Fitting a nanobody to a RelE/ParE family toxin

An arginine sat on one of the target's strands with a proline, a phenylalanine and a valine close by, a positive charge in oily company. The target was a type II toxin-antitoxin system RelE/ParE family toxin from a Planctomycetota bacterium, possibly one domain of the full protein, and the binder was a nanobody of 123 residues.

Target: MSRVVLSEAARFDRREITAYTVERFGLAQARRLRDRFEATLNSLAESPLIGRTNEELDPPGRSFRYFVVMKSFIIVYEPTDAGIRVARLLHGARNLAAELDRDAGDED

Starting nanobody: QVQLQESGGGLVQAGGSLRLSCTASGRTLFLYAMGWFRQAPGKDREFVAAIRWFSGFTDNAGSVKGRFTISRDNAKNTVYLQMNSLKPEDTAVYYCAASSSYPLRSVSDADYWGQGTQVTVSS

Computed backbone of the complex, before any changes:
């Protein structure tokens, strides 16, 4: 039973982000980004409720959680019994990412 | 959820150019790709070109490669199809299409369709 399950759409997103990053910034940067995504996904699987809910962004009939990575990527996911199921990995949504993210701050 | 509105069709002489536009509205956050299909009289709807919404990677059908260029303006939620060196064989209704979950390569990949715009290339 996997703690992190990527949807088919999320698998496409990951390949797209990897290809873009290799093209623009090279293999070393693409590996660092992949490692950062993997670490973040594992952390979300341990604490599935940490991402923000947002009914305005949700498709009808779905309740997703949104978690910002590196100010410009959004992980869209659902909690599962074992961890999370990733619906999408969104790139280039930096205005929305800033609205969803508490940047470096903690909230009590 | 997503509405697509095309513009830019019309009548043009062979060898000429046209630019089609398609604007997406509604819940566009989950769009993966947008693109164009076309349907000539008596034929099946066929893929023309697509662009990945965030990365900008493009894919063109072989029959239009080198003549048609797809591009996007994410601030306006709009994609463009620049059609150069038009041939009478390009005469068709051109449909904007969008996918929210998959690459856009076949009719079954599209989740949303525009109404279509007629392109007629006279000899």
């Amino acid at each position: 039973m996997s703690r992190v399950v990527l949807s088919e759409a999320a698998r496409f997103d990951r390949r797209e982000i990897t290809a873009y990053t290799v093209e623009r910034f090279g293999l070393a940067q693409a590996r660092r980004l992949r490692d950062r995504f993997e670490a973040t996904l594992n952390s979300l699987a341990e604490s599935p409720l940490i991402g923000r809910t947002n009914e305005e962004l949700d498709p009808p009939g779905r309740s997703f959680r949104y978690f910002v990575v590196m100010k410009s990527f959004i992980i869209v996911y659902e909690p599962t019994d074992a961890g999370i199921r990733v619906a999408r990995l969104l790139h280039g949504a930096r205005n929305l990412a800033a609205e969803l993210d508490r940047d470096a701050g903690d909230e009590d | 959820q997503v509405q697509l509105q095309e513009s830019g069709g019309g009548l043009v002489q062979a060898g000429g150019s046209l630019r089609l536009s398609c604007t997406a509205s509604g819940r566009t956050l989950f769009l993966y790709a947008m693109g164009w299909f076309r349907q000539a009289p008596g034929k099946d709807r066929e893929f023309v070109a697509a662009i990945r919404w965030f990365s900008g990677f493009t894919d063109n059908a072989g029959s239009v490669k080198g003549r048609f260029t797809i591009s996007r303006d994410n601030a306006k939620n709009t994609v463009y199809l620049q059609m150069n060196s038009l041939k009478p064989e390009d005469t068709a209704v051109y449909y904007c299409a969008a996918s929210s979950s998959y690459p856009l390569r076949s009719v079954s990949d599209a989740d949303y369709w525009g109404q279509g715009t007629q392109v007629t290339v006279s000899s």

All structures and effects on binding here were computed, and none has been tested by experiment. Residues are numbered sequentially along each chain, without an antibody numbering scheme.

That arginine was the target's Arg88. The nanobody's CDR1 loop lay beside it, while CDR2 and CDR3 reached a target helix carrying Phe12 and Glu16. A script chose the edits, all of them in the nanobody, and each mutant was compared with its parent, the best design up to that point.

The first mutant changed Phe30 to Ile in CDR1. The phenylalanine had rested against the target's Pro59, Phe64, Val76 and Arg88, with a backbone hydrogen bond to Arg88. Binding by this mutant was predicted to trail that of the parent. No reliable pose emerged, so its contacts were unknown. Isoleucine is hydrophobic too, but its short, branched side chain may have covered less of the patch than a flat ring did.

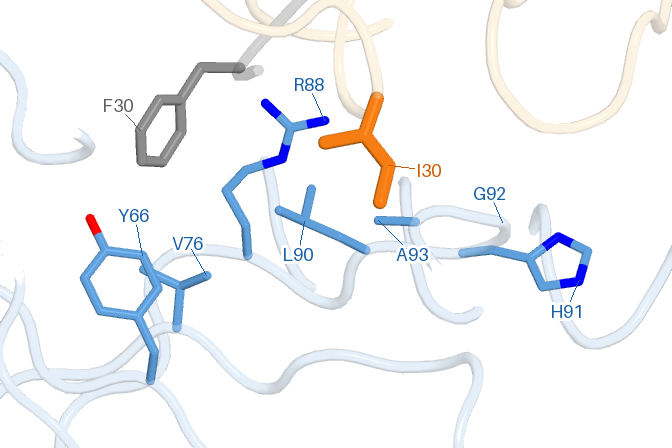
Phe30 to Ile, laid onto the parent's pose near the target's Val76, Arg88 and Leu90, with the old side chain gray, the new one orange and target residues blue. These views use one predicted model apiece and draw its polar contacts as dashes; the description keeps to bonds found in a majority of the models.

Next came Phe30 to Arg, replacing the same ring among the target's Pro59, Phe64, Val76 and Arg88. The model expected binding to fall, and it could not place the mutant with confidence. Arginine had ample length, but it would have brought a positive charge into a largely nonpolar patch beside the target's own arginine.

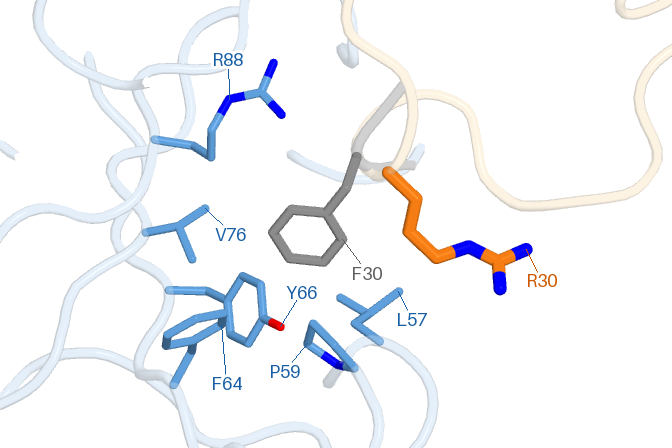
Phe30 to Arg, laid onto the parent's pose near the target's Pro59, Phe64, Val76 and Arg88.

In CDR2, Phe57 to Arg replaced a ring that lay against Ala19 of the target helix. This mutant probably bound worse, according to the model, and its position on the target was uncertain. Alanine offers only a methyl group, which plausibly suited a nonpolar neighbor better than a flexible, charged one.

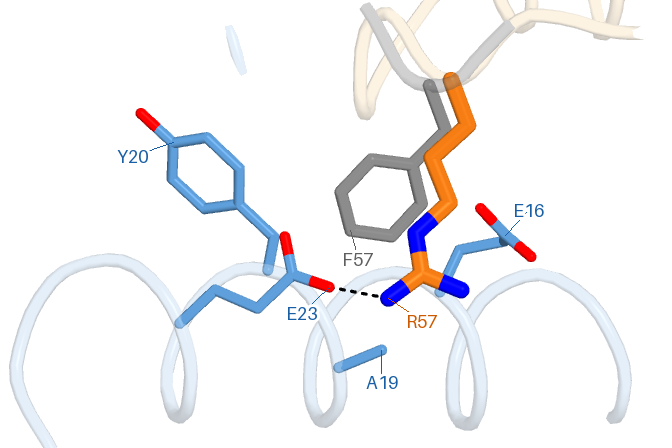
Phe57 to Arg, with the target's Glu16, Ala19, Tyr20 and Glu23.

The following mutant paired Leu29 to Tyr in CDR1 with Pro103 to Asn in CDR3. The leucine had nestled among the target's Leu57, Leu90 and Leu96, and the proline had met its Phe12. Predicted binding fell short of the parent's, with no dependable pose. Tyrosine might have crowded the leucine cluster, or asparagine might have loosened a loop that proline kept stiff. The pairing left the cause open.

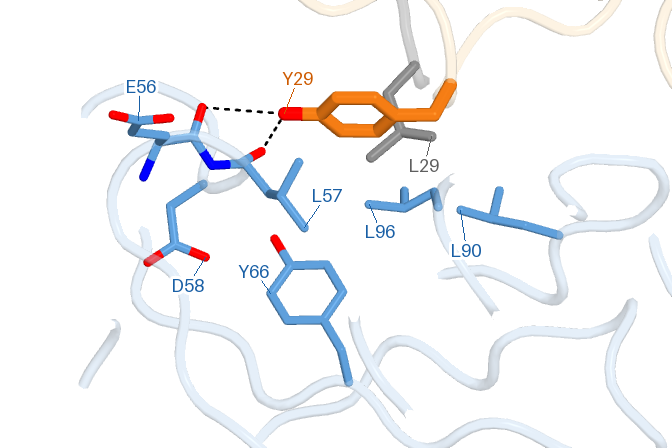
Leu29 to Tyr, with the target's Leu57, Leu90 and Leu96.

Another pair joined Ser55 to Gly in CDR2 with Pro103 to Met. The serine had hydrogen bonded to the target's Glu16, and the proline had leaned on its Phe12. For these edits, the model expected weaker binding and settled on no clear arrangement. Both would have made their loops more flexible, and glycine also removed a hydroxyl, but neither edit could be singled out.

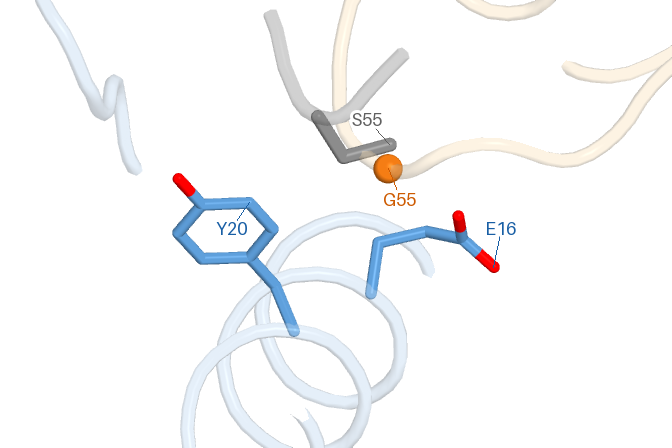
Ser55 to Gly, with the target's Glu16 and Tyr20.

Ser55 to Gly was then made alone, again replacing the hydrogen bond partner of the target's Glu16. The mutant likely bound less well, by the model's estimate, and lacked a trustworthy pose. This edit was therefore enough for a predicted loss without any change at Pro103, perhaps because glycine had no side chain to offer the carboxylate.

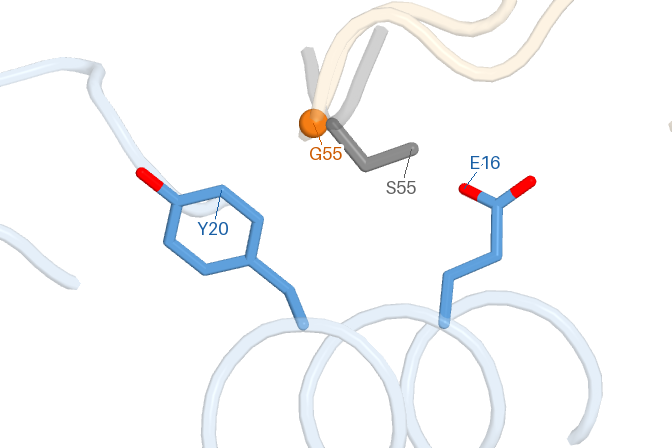
Ser55 to Gly as a single edit, with the target's Glu16 and Tyr20.

Arg52 to His in CDR2 arrived together with Tyr102 to Trp in CDR3. The arginine had formed a salt bridge with the target's Glu16, while the tyrosine had only grazed its Glu8 and Phe12. Binding was predicted to lag behind the parent's, and the pose was unresolved. Histidine is shorter than arginine and mostly neutral, so a lost salt bridge was plausible, though the bulkier tryptophan could also have contributed.

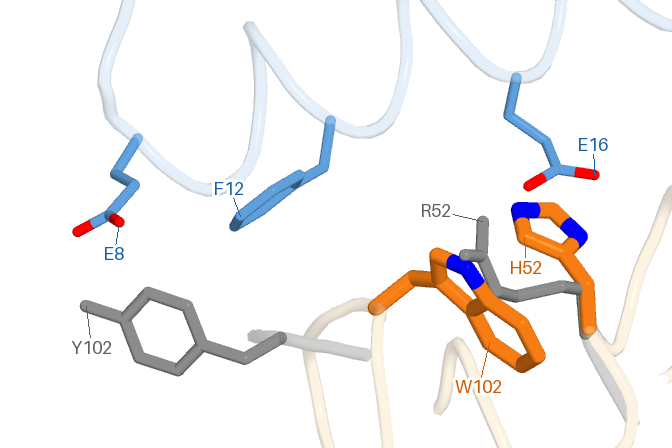
Arg52 to His and Tyr102 to Trp, laid onto the parent's pose near the target's Glu8, Phe12 and Glu16.

The next mutant combined Phe30 to Trp and Tyr32 to Gln, both in CDR1. The phenylalanine had occupied the patch beside the target's Arg88, and the tyrosine had lain against its Phe12 and Asp13. The model expected binding to rise, and this mutant became the parent.

Trp30 kept the old contacts, including the backbone bond to Arg88, while reaching the target's Tyr66 and hydrogen bonding to the backbone of its Leu57. Gln32 touched the target's Phe12 and Arg88 and formed hydrogen bonds with Asp13 and the backbone of Ala9. Elsewhere, the nanobody's Ser55 gained a backbone hydrogen bond with Glu16, and its Pro103 left Phe12. A broader ring and a well-placed amide both made chemical sense, but their shares of the gain could not be separated.

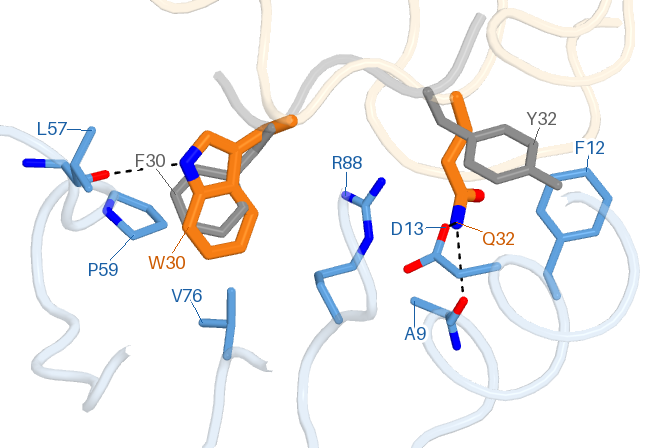
Phe30 to Trp and Tyr32 to Gln, with the target's Ala9, Phe12, Asp13, Leu57, Pro59, Val76 and Arg88.

Trp30 to Gly followed, at the residue that now spanned the target's Pro59, Phe64, Tyr66, Val76 and Arg88. This mutant probably bound far worse, the model indicated, and no convincing complex formed. Glycine could in principle still make the backbone bond to Arg88, so the loss suggested that the ring itself mattered.

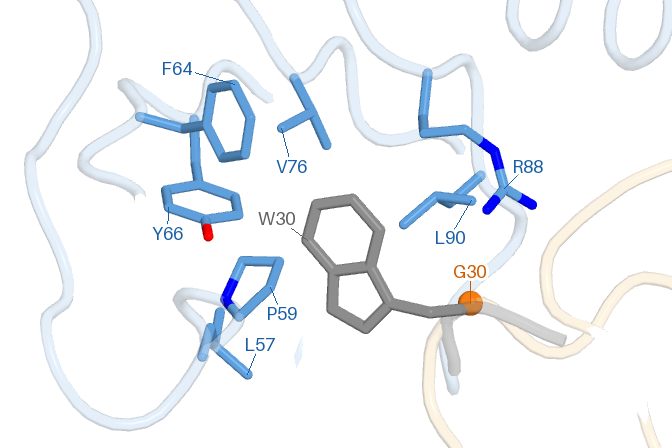
Trp30 to Gly, laid onto the parent's pose near the target's Pro59, Phe64, Tyr66, Val76 and Arg88.

Arg52 to Lys changed the residue that lay against the target's Phe12 and formed the salt bridge with its Glu16. Predicted binding dropped far below the parent's, and the model found no secure placement. Since lysine kept the charge, charge alone seemed insufficient. Arginine reaches farther, and its flat guanidinium group can both pair with a carboxylate and lie against a ring, which would also fit the earlier histidine mutant.

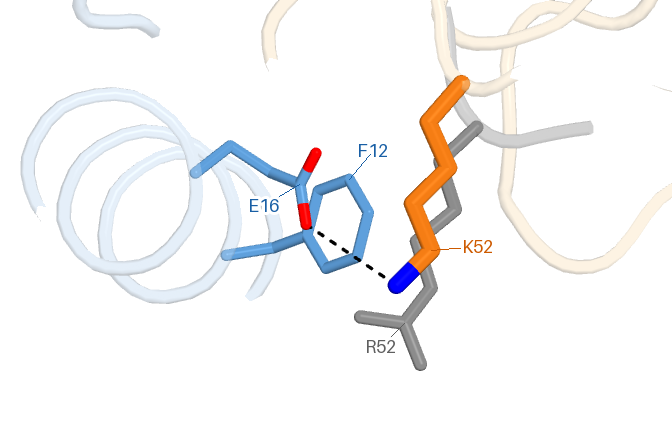
Arg52 to Lys, with the target's Phe12 and Glu16.

With Trp30 to Pro, the edit again fell on the ring covering the target's Pro59, Phe64 and Val76. The model expected binding to fall steeply and gave no reliable pose. Proline would have left much of the patch bare. It also constrains the backbone and lacks an amide hydrogen, which may have disturbed the bond to the target's Arg88.

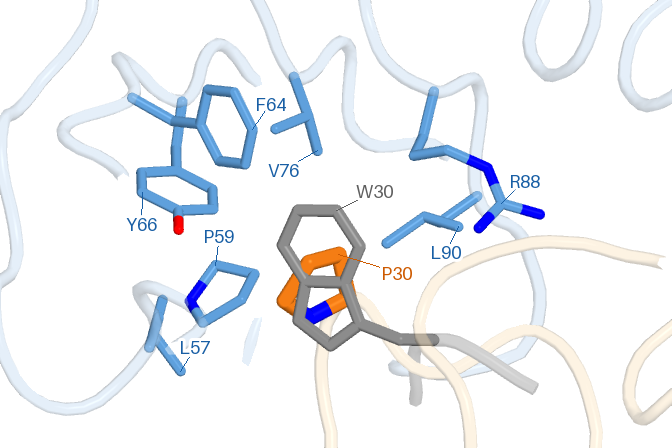
Trp30 to Pro, with the target's Pro59, Phe64, Val76 and Arg88.

Tyr102 to Ile altered a CDR3 residue that, in this parent, rested on the target's Phe12. The mutant probably bound worse, going by the prediction. Ile102 made no lasting contact with the target. The nanobody's Phe54 picked up the target's Phe73, but Trp30 lost Tyr66 and Ser55 lost its backbone bond with Glu16. Isoleucine was likely too short to stand in for tyrosine's ring.

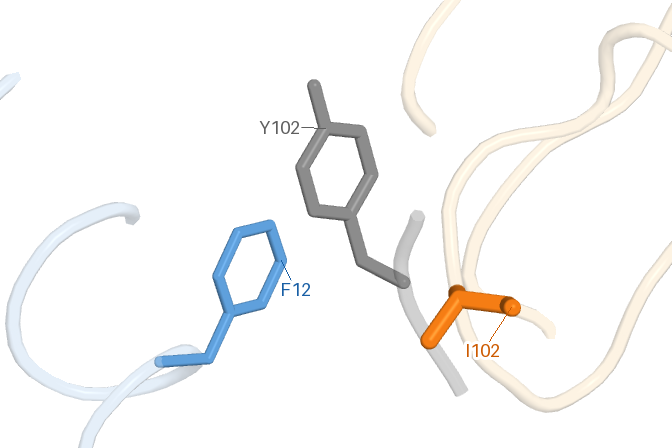
Tyr102 to Ile, with the target's Phe12.

Ser55 to Gly returned in the current parent, where the serine bonded to the target's Glu16 through both side chain and backbone. Binding was predicted to trail the parent's by a wide margin. Gly55 merely brushed the target's Tyr20, and the bonds to Glu16 were gone. The serine seemed to both grip the glutamate and steady this turn of CDR2.

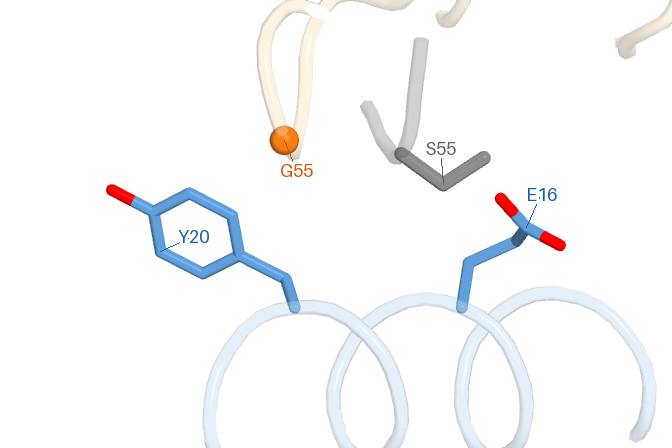
Ser55 to Gly, with the target's Glu16 and Tyr20.

One residue back, Phe54 to Trp replaced a ring set among the target's Glu16, Ile17, Tyr20 and His91. Here the model expected binding to decline. Trp54 reached the target's Phe73 and Leu90 but gave up Tyr20. In the nanobody, Arg52 no longer lay snugly against Glu16, Ser55 lost its backbone bond there, and the CDR1 contacts shifted. The larger ring may have pushed its neighbors out of place, despite touching new residues.

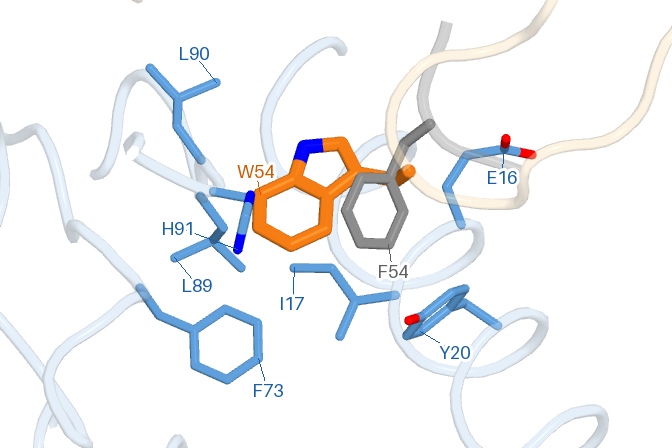
Phe54 to Trp, with the target's Glu16, Ile17, Tyr20, Phe73, Leu90 and His91.

Phe54 to Leu addressed the same recess between the target's Glu16, Ile17, Tyr20 and His91. This mutant probably bound far better, by the model's reckoning, and it became the parent. Leu54 touched the same residues as the phenylalanine, and Trp30 even lost its hydrogen bond to the target's Leu57, so the contacts did not explain the gain. Given the tryptophan result, one reading was that the recess was tight and took a smaller, more adaptable side chain with less strain.

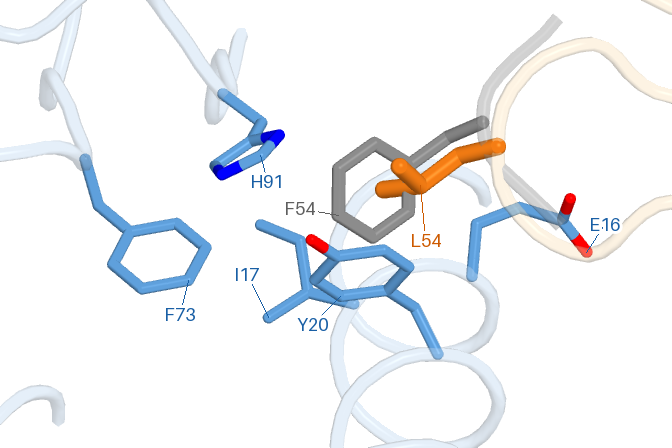
Phe54 to Leu, with the target's Glu16, Ile17, Tyr20 and His91.

Gln32 to Phe was then combined with Leu54 to Phe. The glutamine had hydrogen bonded to the target's Ala9 and Asp13, and the leucine had sat in the recess by its Ile17. Computed binding was far below the parent's. Phe32 lay against the target's Phe12 and Asp13 without those hydrogen bonds, and Phe54 added a contact with its Phe73. The nanobody's Arg52 lost Phe12, and CDR1 traded contacts around the target's Leu57. Undoing the favorable leucine could have explained much of the drop, so the cost of Phe32 remained uncertain.

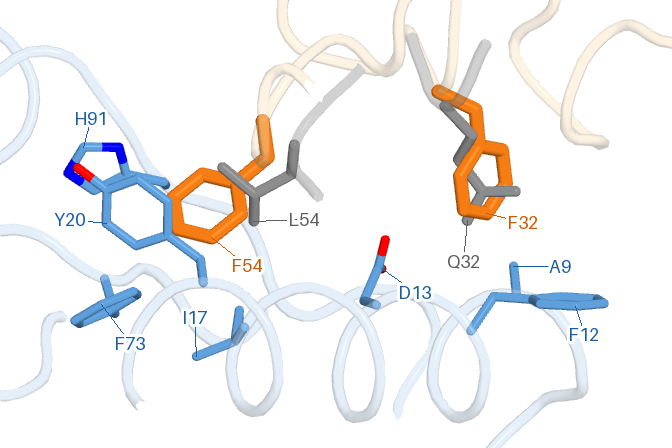
Gln32 to Phe and Leu54 to Phe, with the target's Ala9, Phe12, Asp13, Ile17, Tyr20 and His91.

Leu29 to Ile came with Ser100 to Ala in CDR3. In this parent, the leucine touched the target's Leu90 and the serine only skimmed its Arg88. The model expected binding to hold about level, and the parent was retained. Ile29 kept Leu90 and added the target's Gly92, while Ala100 stayed at the fringe of Arg88. These mild substitutions apparently preserved what each position supplied.

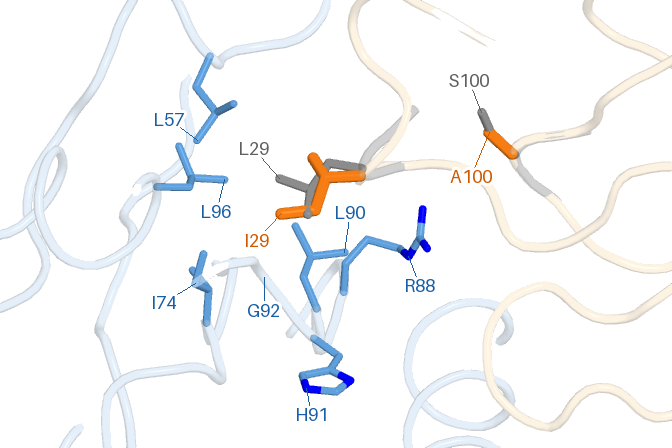
Leu29 to Ile and Ser100 to Ala, with the target's Arg88, Leu90 and Gly92.

Trp30 to Leu replaced the ring now in contact with the target's Pro59, Phe64, Val76, Arg88 and Leu90. The mutant probably bound much worse, in the model's view, and could not be confidently positioned. As with isoleucine earlier, being hydrophobic did not seem to be enough where the patch favored a broad aromatic face.

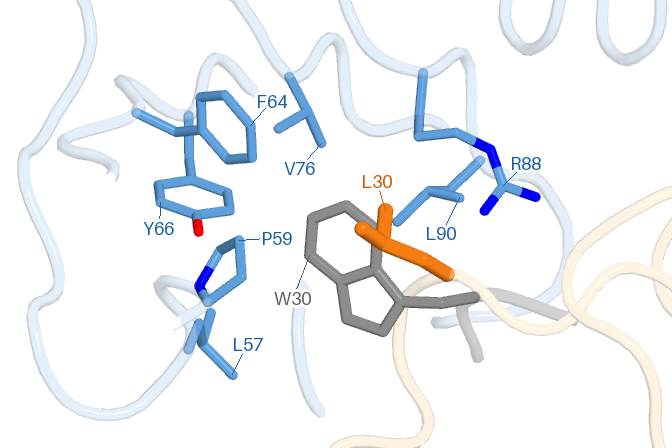
Trp30 to Leu, with the target's Pro59, Phe64, Val76, Arg88 and Leu90.

The best design overall carried Phe30 to Trp, Tyr32 to Gln and Phe54 to Leu. It was predicted to bind far better than the starting nanobody, and its interface was modeled with confidence.

Final nanobody: QVQLQESGGGLVQAGGSLRLSCTASGRTLWLQAMGWFRQAPGKDREFVAAIRWLSGFTDNAGSVKGRFTISRDNAKNTVYLQMNSLKPEDTAVYYCAASSSYPLRSVSDADYWGQGTQVTVSS

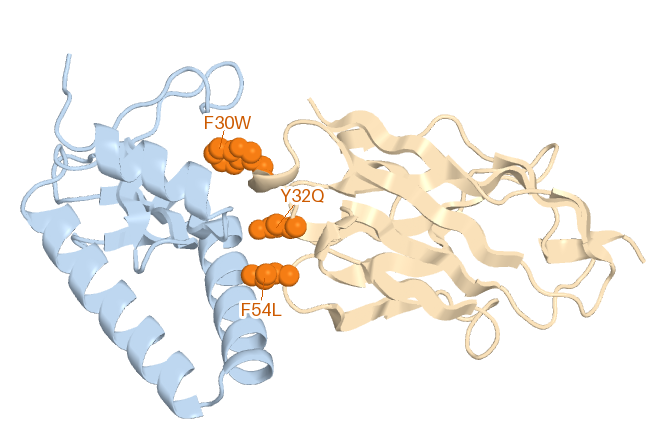
The whole final complex, with the target pale blue, the nanobody pale orange and the side chains that differ from the start as orange spheres.

The predictions favored a binder that held both the patch around the target's Arg88 and its neighboring helix. At nanobody position 30, they called for a large aromatic side chain over the target's Pro59, Phe64 and Val76, with a backbone hydrogen bond to Arg88. Tryptophan served there alongside Gln32, which bonded to the target's Ala9 and Asp13, although those edits were only introduced together. Nearby, the nanobody's Arg27 bonded to the backbone of a target loop, and position 29 appeared to accept leucine or isoleucine against the target's Leu90.

Along the helix, the predictions favored the nanobody's Arg52 and Ser55 as partners for the target's Glu16, Tyr102 against its Phe12, and a compact leucine at position 54 among its Ile17, Tyr20 and His91. They argued against small, aliphatic or charged replacements at nanobody position 30, lysine at 52, glycine at 55, arginine at 57 and isoleucine at 102. They also argued against a bulky ring at 54, where a smaller side chain fared better even with no new contacts.